Researcher: The target is an HTH marR-type domain-containing protein from Bacillales: MRRAAASENLNPTEFSILEVLFLNGKQTIHQVGESILVSSGSMTYTIDKLENRGLIYRSACPDDRRAIHLDLTELGKKQMEKIMPKHQALTSYVLGSLKNDEAERLVEMLNRVKNRAEN

The starting binder is a nanobody: EVQLVESGGGLVQPGRSLTLSCAASGFTFSGADMTWYRQAPGKQRELVAFIGRVRTFYADSVKGRFTISRDNAKNSIYLQMNSLRPEDTALYYCAARLRNGFLGMLLVDYWGQGTQVTVSS

Predicted structure:
Amino acid sequence: MRRAAASENLNPTEFSILEVLFLNGKQTIHQVGESILVSSGSMTYTIDKLENRGLIYRSACPDDRRAIHLDLTELGKKQMEKIMPKHQALTSYVLGSLKNDEAERLVEMLNRVKNRAEN
Amino acid sequence: EVQLVESGGGLVQPGRSLTLSCAASGFTFSGADMTWYRQAPGKQRELVAFIGRVRTFYADSVKGRFTISRDNAKNSIYLQMNSLRPEDTALYYCAARLRNGFLGMLLVDYWGQGTQVTVSS
């Protein structure tokens, strides 16, 4: 994660937002926030930075005026196409040595950390 | 119980084609991100191809030669491998990421047993 993010001058939070949008497509800010390890307070700042860099854009949700969609720009898509194969391979290599029960325990521990940060 | 069963491996000559299949059961297939990995002897496991709901992407070493596809009605993914080279020799694994949210982006949830592909004259 850090190696790929550094090569594109992205911090880990910025990369996580781009990764979620790349893998899962256009979705609301709330949905993206559920997918990443950050507090909701830092989401707006990071989204603004990425939008100012031309990597993502906001759009209104036609069916819910309270919701804001995020999606990648074409520049954002092209940058992520270069990064993602190496990032996915590295993540799987680093974490793929864990036994299934160890992986599950790590996931539970990380989820508790995320939940506490949001409270 | 979740199962991922790869098939279609074998011995083929360089330049030929092969199609791998992975049949999945025990989870909601249409919501899963699916990946082919491979591991050659003495090397680290590497990503070959990814297919999610929105995107596909490939390792640089196979781009243009391999195509991943999915058939949600058959709970299966496929890897079409064209123009095979000796360096494509490896044990090929199907993998699933089932979790949504941040957890699903961190870990492969399930691995198949693998199917051997050997490219040799």

Where do they meet?

Modeller: On a mostly helical surface. The binder's CDR2 covers target residues Phe22 to Gly25, Met84 and Pro85. Its framework and CDR3 meet the target's Gln88 and Ser92, and CDR3 also reaches target Leu110. Numbering is sequential along each chain, without an antibody scheme. All structures and outcomes here are computed predictions, untested by experiment.

Researcher: In CDR2, Val54 rests against target Asn24 and Gly25, while Arg55 touches target Phe22 and Lys77 and hydrogen-bonds to the Phe22 backbone. What does V54L+R55W do?

Modeller: It ranks far lower, so the start remains the reference, our running best. No reliable pose emerges. Lost hydrogen bonding or added bulk could be responsible, but the two mutations cannot be separated.

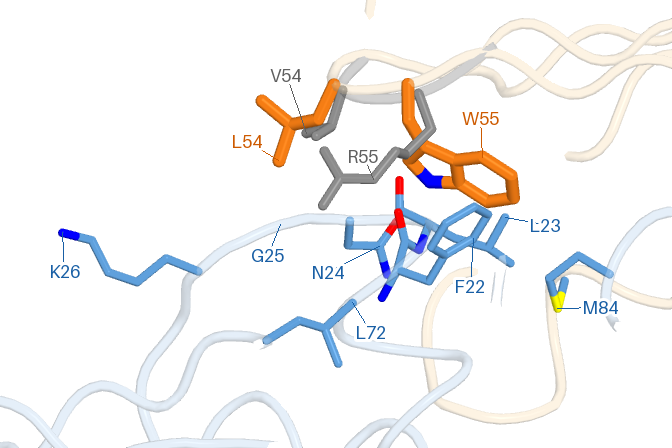
V54L+R55W laid onto the reference pose near target Phe22, Asn24 and Gly25, with old side chains gray, new ones orange and target residues blue. Throughout, dashed lines are the polar contacts of just the one model drawn; the discussion ignores those that don't recur across predictions.

Researcher: Arg97 in CDR3 hydrogen-bonds to target Gln88 and Ser92. How does R97N fare?

Modeller: Predicted binding is reduced, and the binder's placement becomes uncertain. Asparagine can donate hydrogen bonds too, but is probably too short to reach these partners.

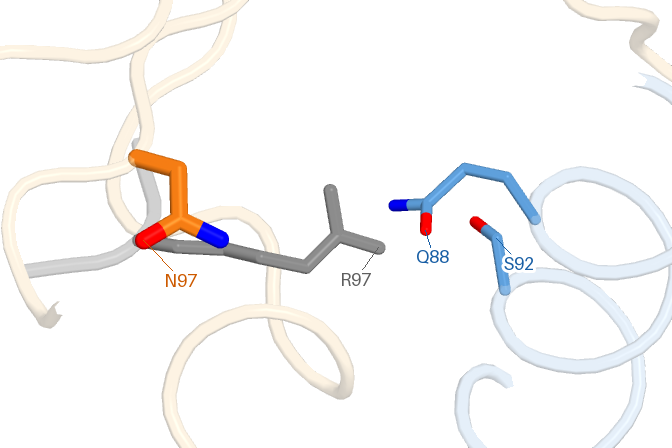
R97N with target Gln88 and Ser92.

Researcher: What about G101L, at a CDR3 glycine that grazes target Glu34?

Modeller: It ranks higher and becomes the reference. The leucine has no consistent target contact, so direct packing does not explain the gain. Elsewhere, binder Arg97 trades its hydrogen bond with target Ser92 for one with Thr91, and binder Asp109 settles against target Leu95. Replacing a flexible glycine may reshape the loop.

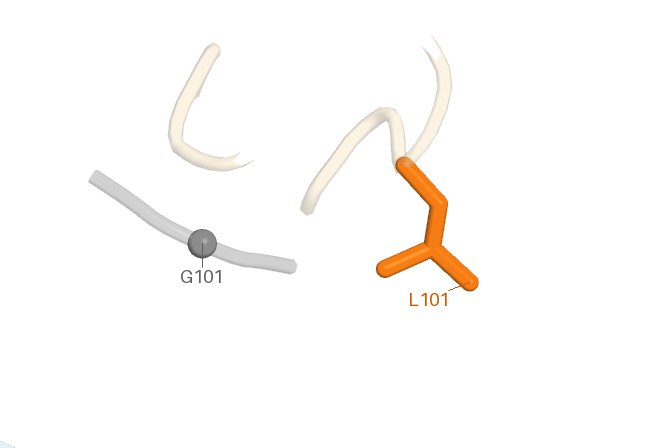
G101L, with the old binder laid onto the new pose and no target residue near enough to draw.

Researcher: Binder Arg97 now bonds to target Gln88 and Thr91. What happens with R97G?

Modeller: The modelled interface deteriorates. Glycine holds no lasting contact and the pose shifts: binder Phe102 and Met105 find target Leu37 and Thr91 respectively, while binder Val2 leaves target Glu104. The arginine seems to help position the whole nanobody.

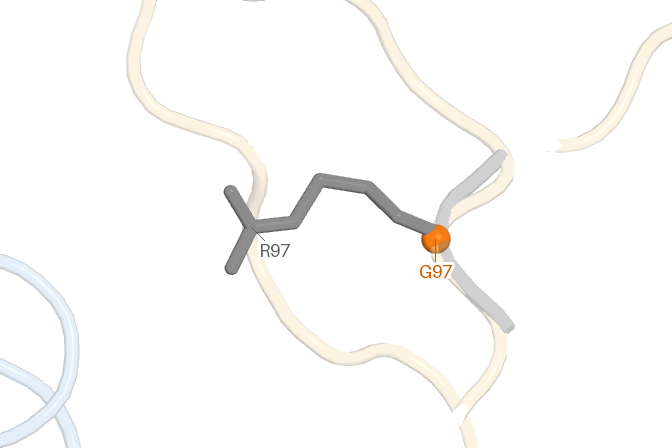
R97G, with the old binder laid onto the new pose and no target residue within drawing range.

Researcher: In CDR2, Arg53 only brushes target Asn24, as Tyr58 does target Pro85. And R53Q+Y58W?

Modeller: The pair is predicted to boost binding, and both mutations carry forward. Gln53 has no stable contact and Trp58 still only brushes Pro85, but binder Arg55 gains a hydrogen bond to the target's Leu21 backbone. The benefit may be indirect, and neither mutation can be credited alone.

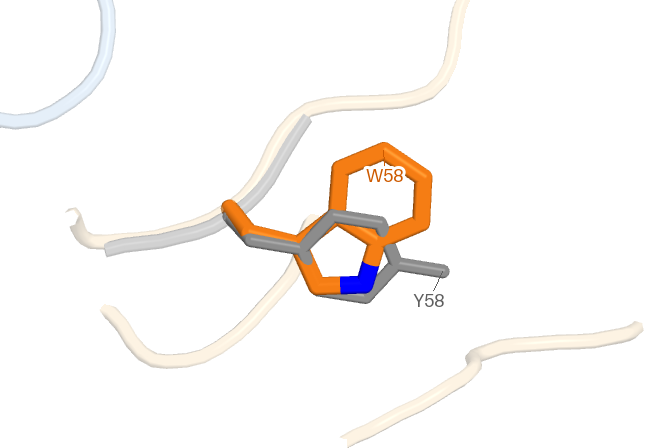
Y58W, with no target residue close enough to show.

Researcher: Tyr110 in CDR3 lies against target Asn100, Ala103 and Glu104. How does Y110T compare?

Modeller: It ranks much lower, without a dependable pose. A small, branched threonine probably cannot cover the stretch of helix that the flat ring does.

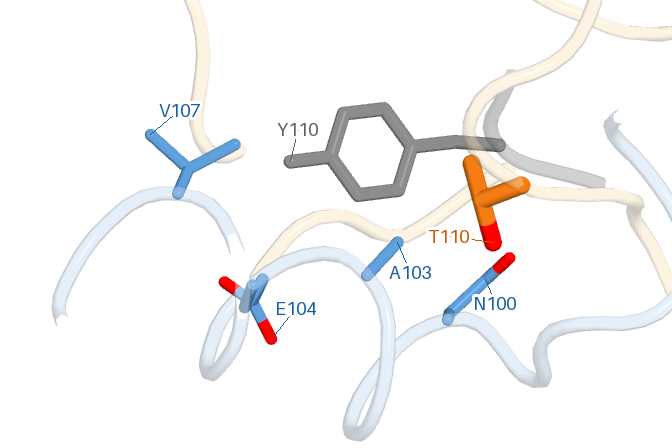
Y110T laid onto the reference pose, with target Asn100, Ala103, Glu104 and Val107.

Researcher: Leu107 in CDR3 contacts target Leu95. What is the effect of L107S?

Modeller: The modelled interface improves greatly, making this the reference. Serine hardly reaches Leu95, but binder Arg97 now packs there. Binder Arg45 gains a hydrogen bond to target Ser92, and binder Arg99 meets target Leu23. Giving up one hydrophobic contact may leave room for other side chains to seat more closely.

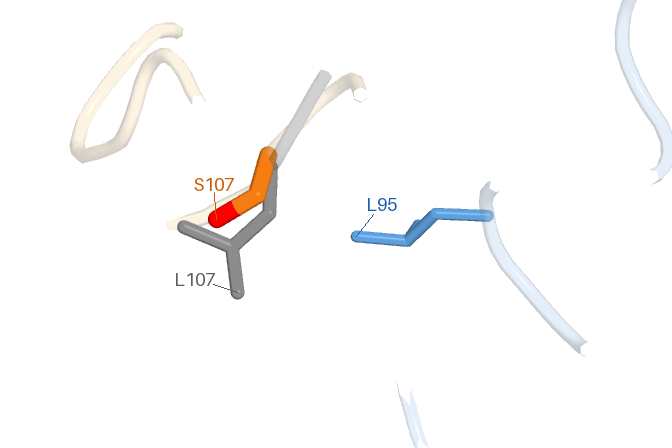
L107S beside target Leu95.

Researcher: Besides touching target Leu23, Arg99 in CDR3 hydrogen-bonds to target Asn24. What does R99L give?

Modeller: Predicted binding is sharply reduced, and the pose is unresolved. Leucine could in principle pack against Leu23, but its side chain cannot hydrogen-bond, which suggests that arginine's reach and polar tip matter.

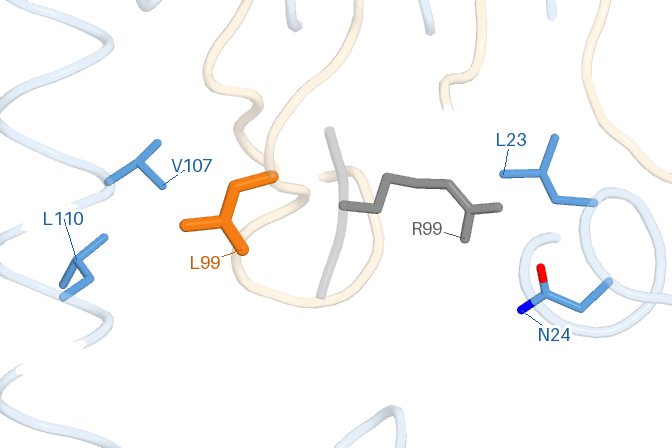
R99L with target Leu23, Asn24, Val107 and Leu110.

Researcher: Back at binder Tyr110, over target Asn100, Ala103 and Glu104, what about Y110F?

Modeller: Predicted binding is essentially unchanged, and the reference keeps tyrosine. Phenylalanine preserves that packing, although binder Tyr37 loses a hydrogen bond to the target's Gln88 backbone. Taken with Y110T, this suggests that the ring matters far more than the hydroxyl.

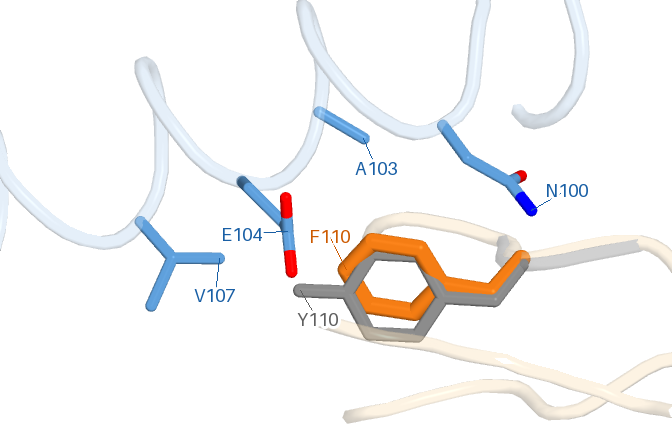
Y110F with target Asn100, Ala103, Glu104 and Val107.

Researcher: Binder Val54 touches target Asn24. Binder Arg55 lies on target Phe22 and bonds to the backbone there and at Leu21. How does V54I+R55T do?

Modeller: It ranks far lower, with no trustworthy placement. Isoleucine adds bulk and threonine shortens the reach toward the target backbone; either could contribute.

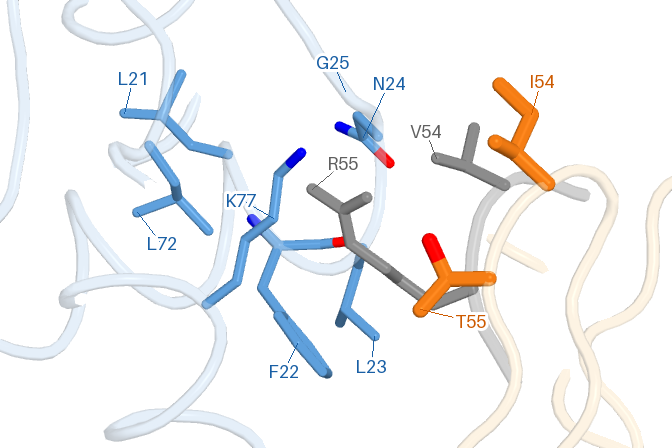
V54I+R55T laid onto the reference pose, near target Leu21, Phe22, Asn24 and Lys77.

Researcher: Met105 in CDR3 leans on target Leu37. What follows from M105E?

Modeller: The modelled interface deteriorates markedly. Glutamate only skims target Pro12 and Ser16, and binder Phe102 loses target Leu110. A carboxylate is costly to strip of water beside a leucine, so it plausibly pulls this part of the loop away.

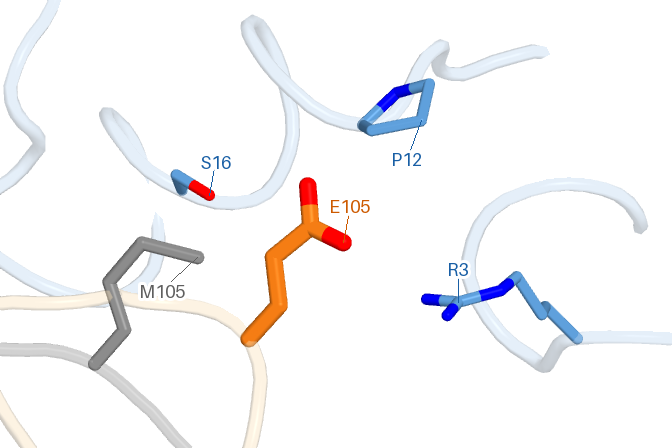
M105E, with the old binder laid onto the new pose, near target Arg3, Pro12 and Ser16.

Researcher: And F50V, where the CDR2 phenylalanine sits against target Leu23?

Modeller: That variant ranks much lower. Valine still touches Leu23, but the pose moves. Binder Asp33 gains contacts with target Leu23 and Asn24, while framework Tyr37 and Arg45 lose hydrogen bonds to target Gln88 and Ser92. The ring may act as a spacer that lets both patches engage together.

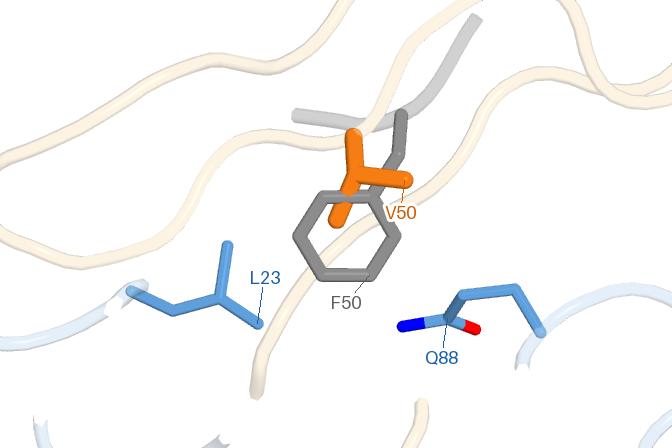
F50V with target Leu23 and Gln88.

Researcher: Asp109 in CDR3 touches target Leu95. What does D109M do?

Modeller: It is predicted to diminish binding greatly. Methionine contacts target Ser92 as well as Leu95, but binder Arg45 loses its bond to Ser92, and binder Tyr37 and Val108 lose target Ala89 and Ala103 respectively. The longer side chain may gain its packing by displacing its neighbours.

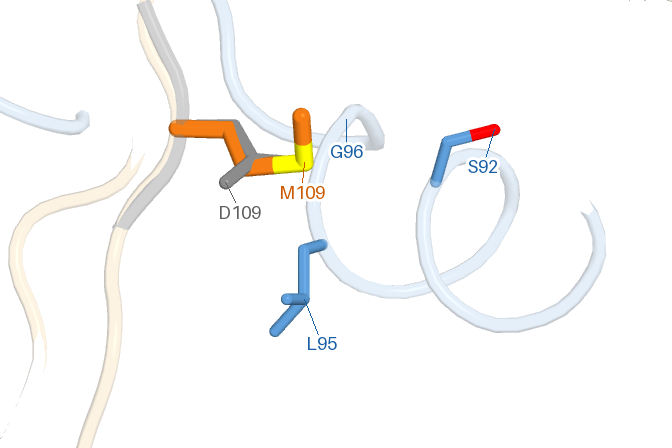
D109M with target Ser92, Leu95 and Gly96.

Researcher: Binder Arg97 bonds to target Gln88 and Thr91 and lies along Leu95. How about R97L?

Modeller: Predicted binding is strongly reduced, and no clear pose forms. Leucine offers hydrophobic surface, but that apparently cannot replace the hydrogen bonds.

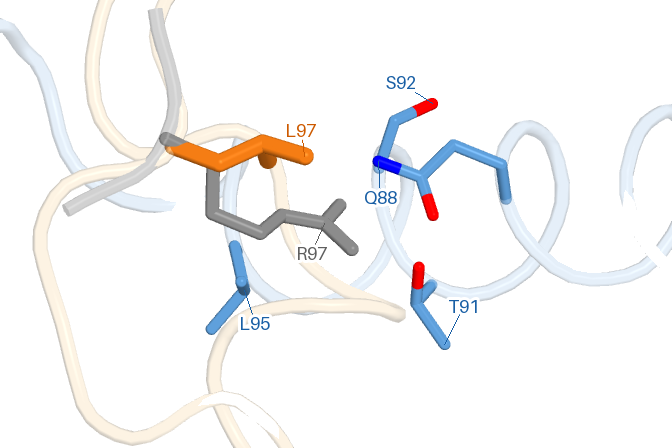
R97L laid onto the reference pose, with target Gln88, Thr91, Ser92 and Leu95.

Researcher: R97W+R99H changes that same arginine along with binder Arg99, the partner of target Leu23 and Asn24. Where does it rank?

Modeller: Far lower, with the placement in doubt. Both rings can donate hydrogen bonds, but probably cannot match arginine's flexible reach. Their separate effects are unknown.

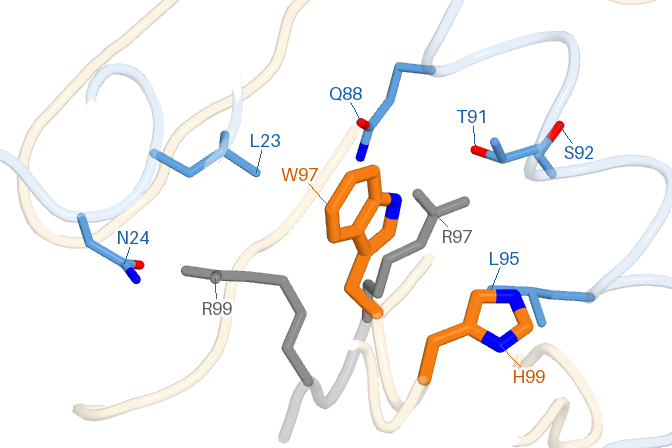
R97W+R99H laid onto the reference pose, near target Leu23, Asn24, Gln88, Thr91 and Leu95.

Researcher: Ala59 in CDR2 makes no regular target contact, while binder Leu101 by now packs against target Val107 and Leu110. What about A59G+L101D?

Modeller: The modelled interface deteriorates severely, leaving no reliable pose. Aspartate would put a charge on a hydrophobic patch, though glycine could also loosen CDR2.

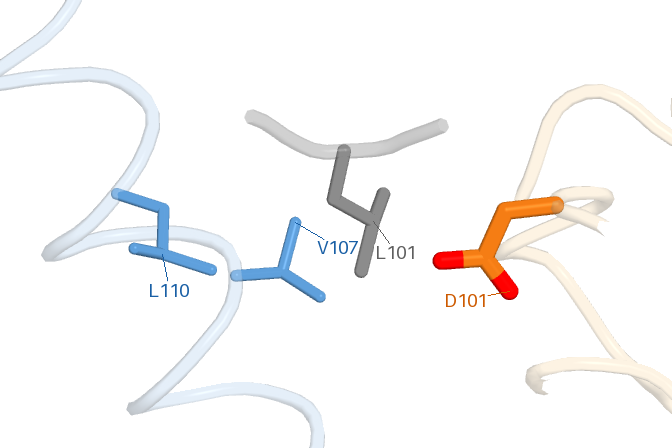
L101D laid onto the reference pose, with target Val107 and Leu110.

Researcher: Binder Arg55 bonds to the target backbone at Leu21 and Phe22, close to the positive charge of target Lys77. What does R55T do alone?

Modeller: It ranks far lower. Threonine keeps the Phe22 hydrogen bond and packing but misses Leu21, and binder Phe102 and Val108 lose target Val113 and Val107 respectively. Arginine's hold on the backbone seems to outweigh any repulsion from the lysine. This mutation could by itself account for the V54I+R55T result.

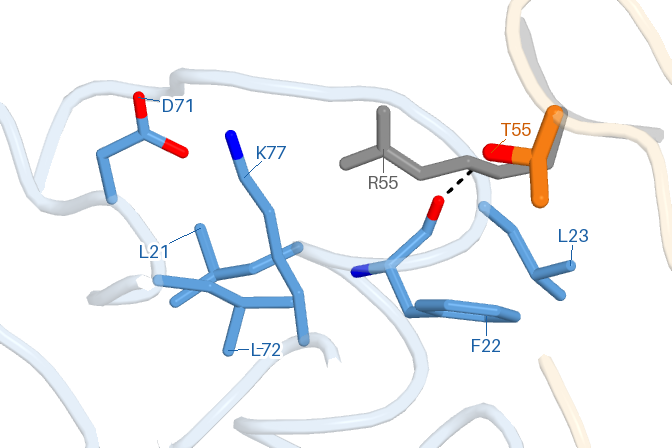
R55T near target Leu21, Phe22, Leu23 and Lys77.

Researcher: Binder Trp58 grazes target Pro85, and binder Arg97 engages target Gln88, Thr91 and Leu95. How does W58S+R97F fare?

Modeller: It is predicted to diminish binding steeply, with no settled pose. Losing arginine's hydrogen bonds would fit the other variants at position 97, although W58S may contribute.

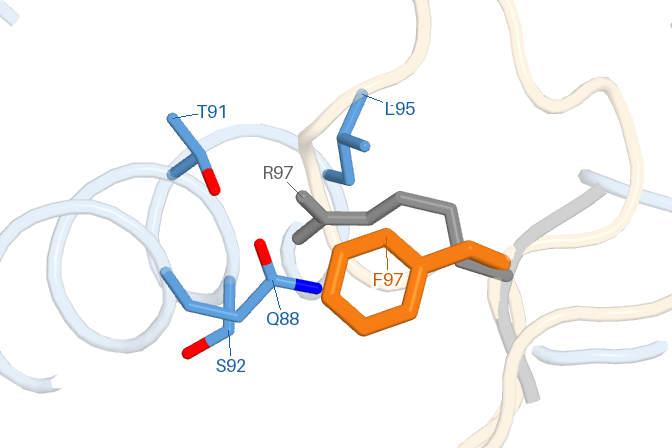
R97F laid onto the reference pose, with target Gln88, Thr91, Ser92 and Leu95.

Researcher: Which design ranks highest overall?

Modeller: The one carrying R53Q+Y58W+G101L+L107S, which ranks far above the start and has a confidently predicted interface: EVQLVESGGGLVQPGRSLTLSCAASGFTFSGADMTWYRQAPGKQRELVAFIGQVRTFWADSVKGRFTISRDNAKNSIYLQMNSLRPEDTALYYCAARLRNLFLGMLSVDYWGQGTQVTVSS

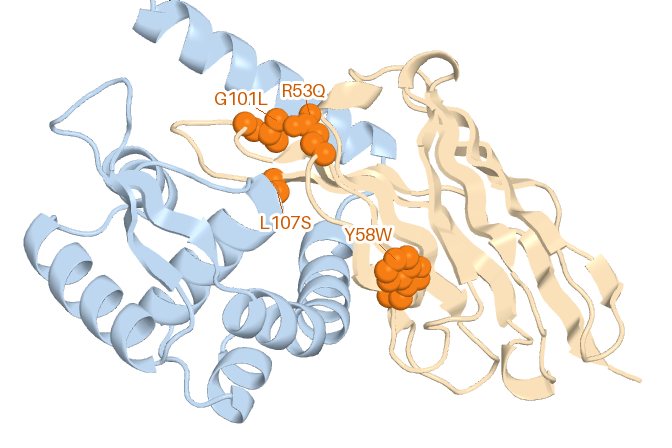
The final complex, with the target pale blue, the binder pale orange and side chains that differ from the start as orange spheres.

Researcher: What does this target want from a binder?

Modeller: The predictions favor long hydrogen-bond donors on the binder: Arg55 for the target's Leu21 and Phe22 backbone, Arg97 for its Gln88 and Thr91, and Arg99 for its Asn24. They favor aromatic rings at binder position 50, against target Leu23, and at 110, where tyrosine or phenylalanine covers the helix around target Ala103. Hydrophobic side chains suit binder position 101, facing target Val107 and Leu110, and position 105, facing target Leu37.

Near target Leu95, they prefer the binder's compact Ser107 and Asp109 to larger hydrophobic residues, apparently because the framework can then engage target Ser92. They argue against replacing those arginines, shrinking the rings, putting charge on the hydrophobic patches, or adding local packing at the expense of surrounding contacts.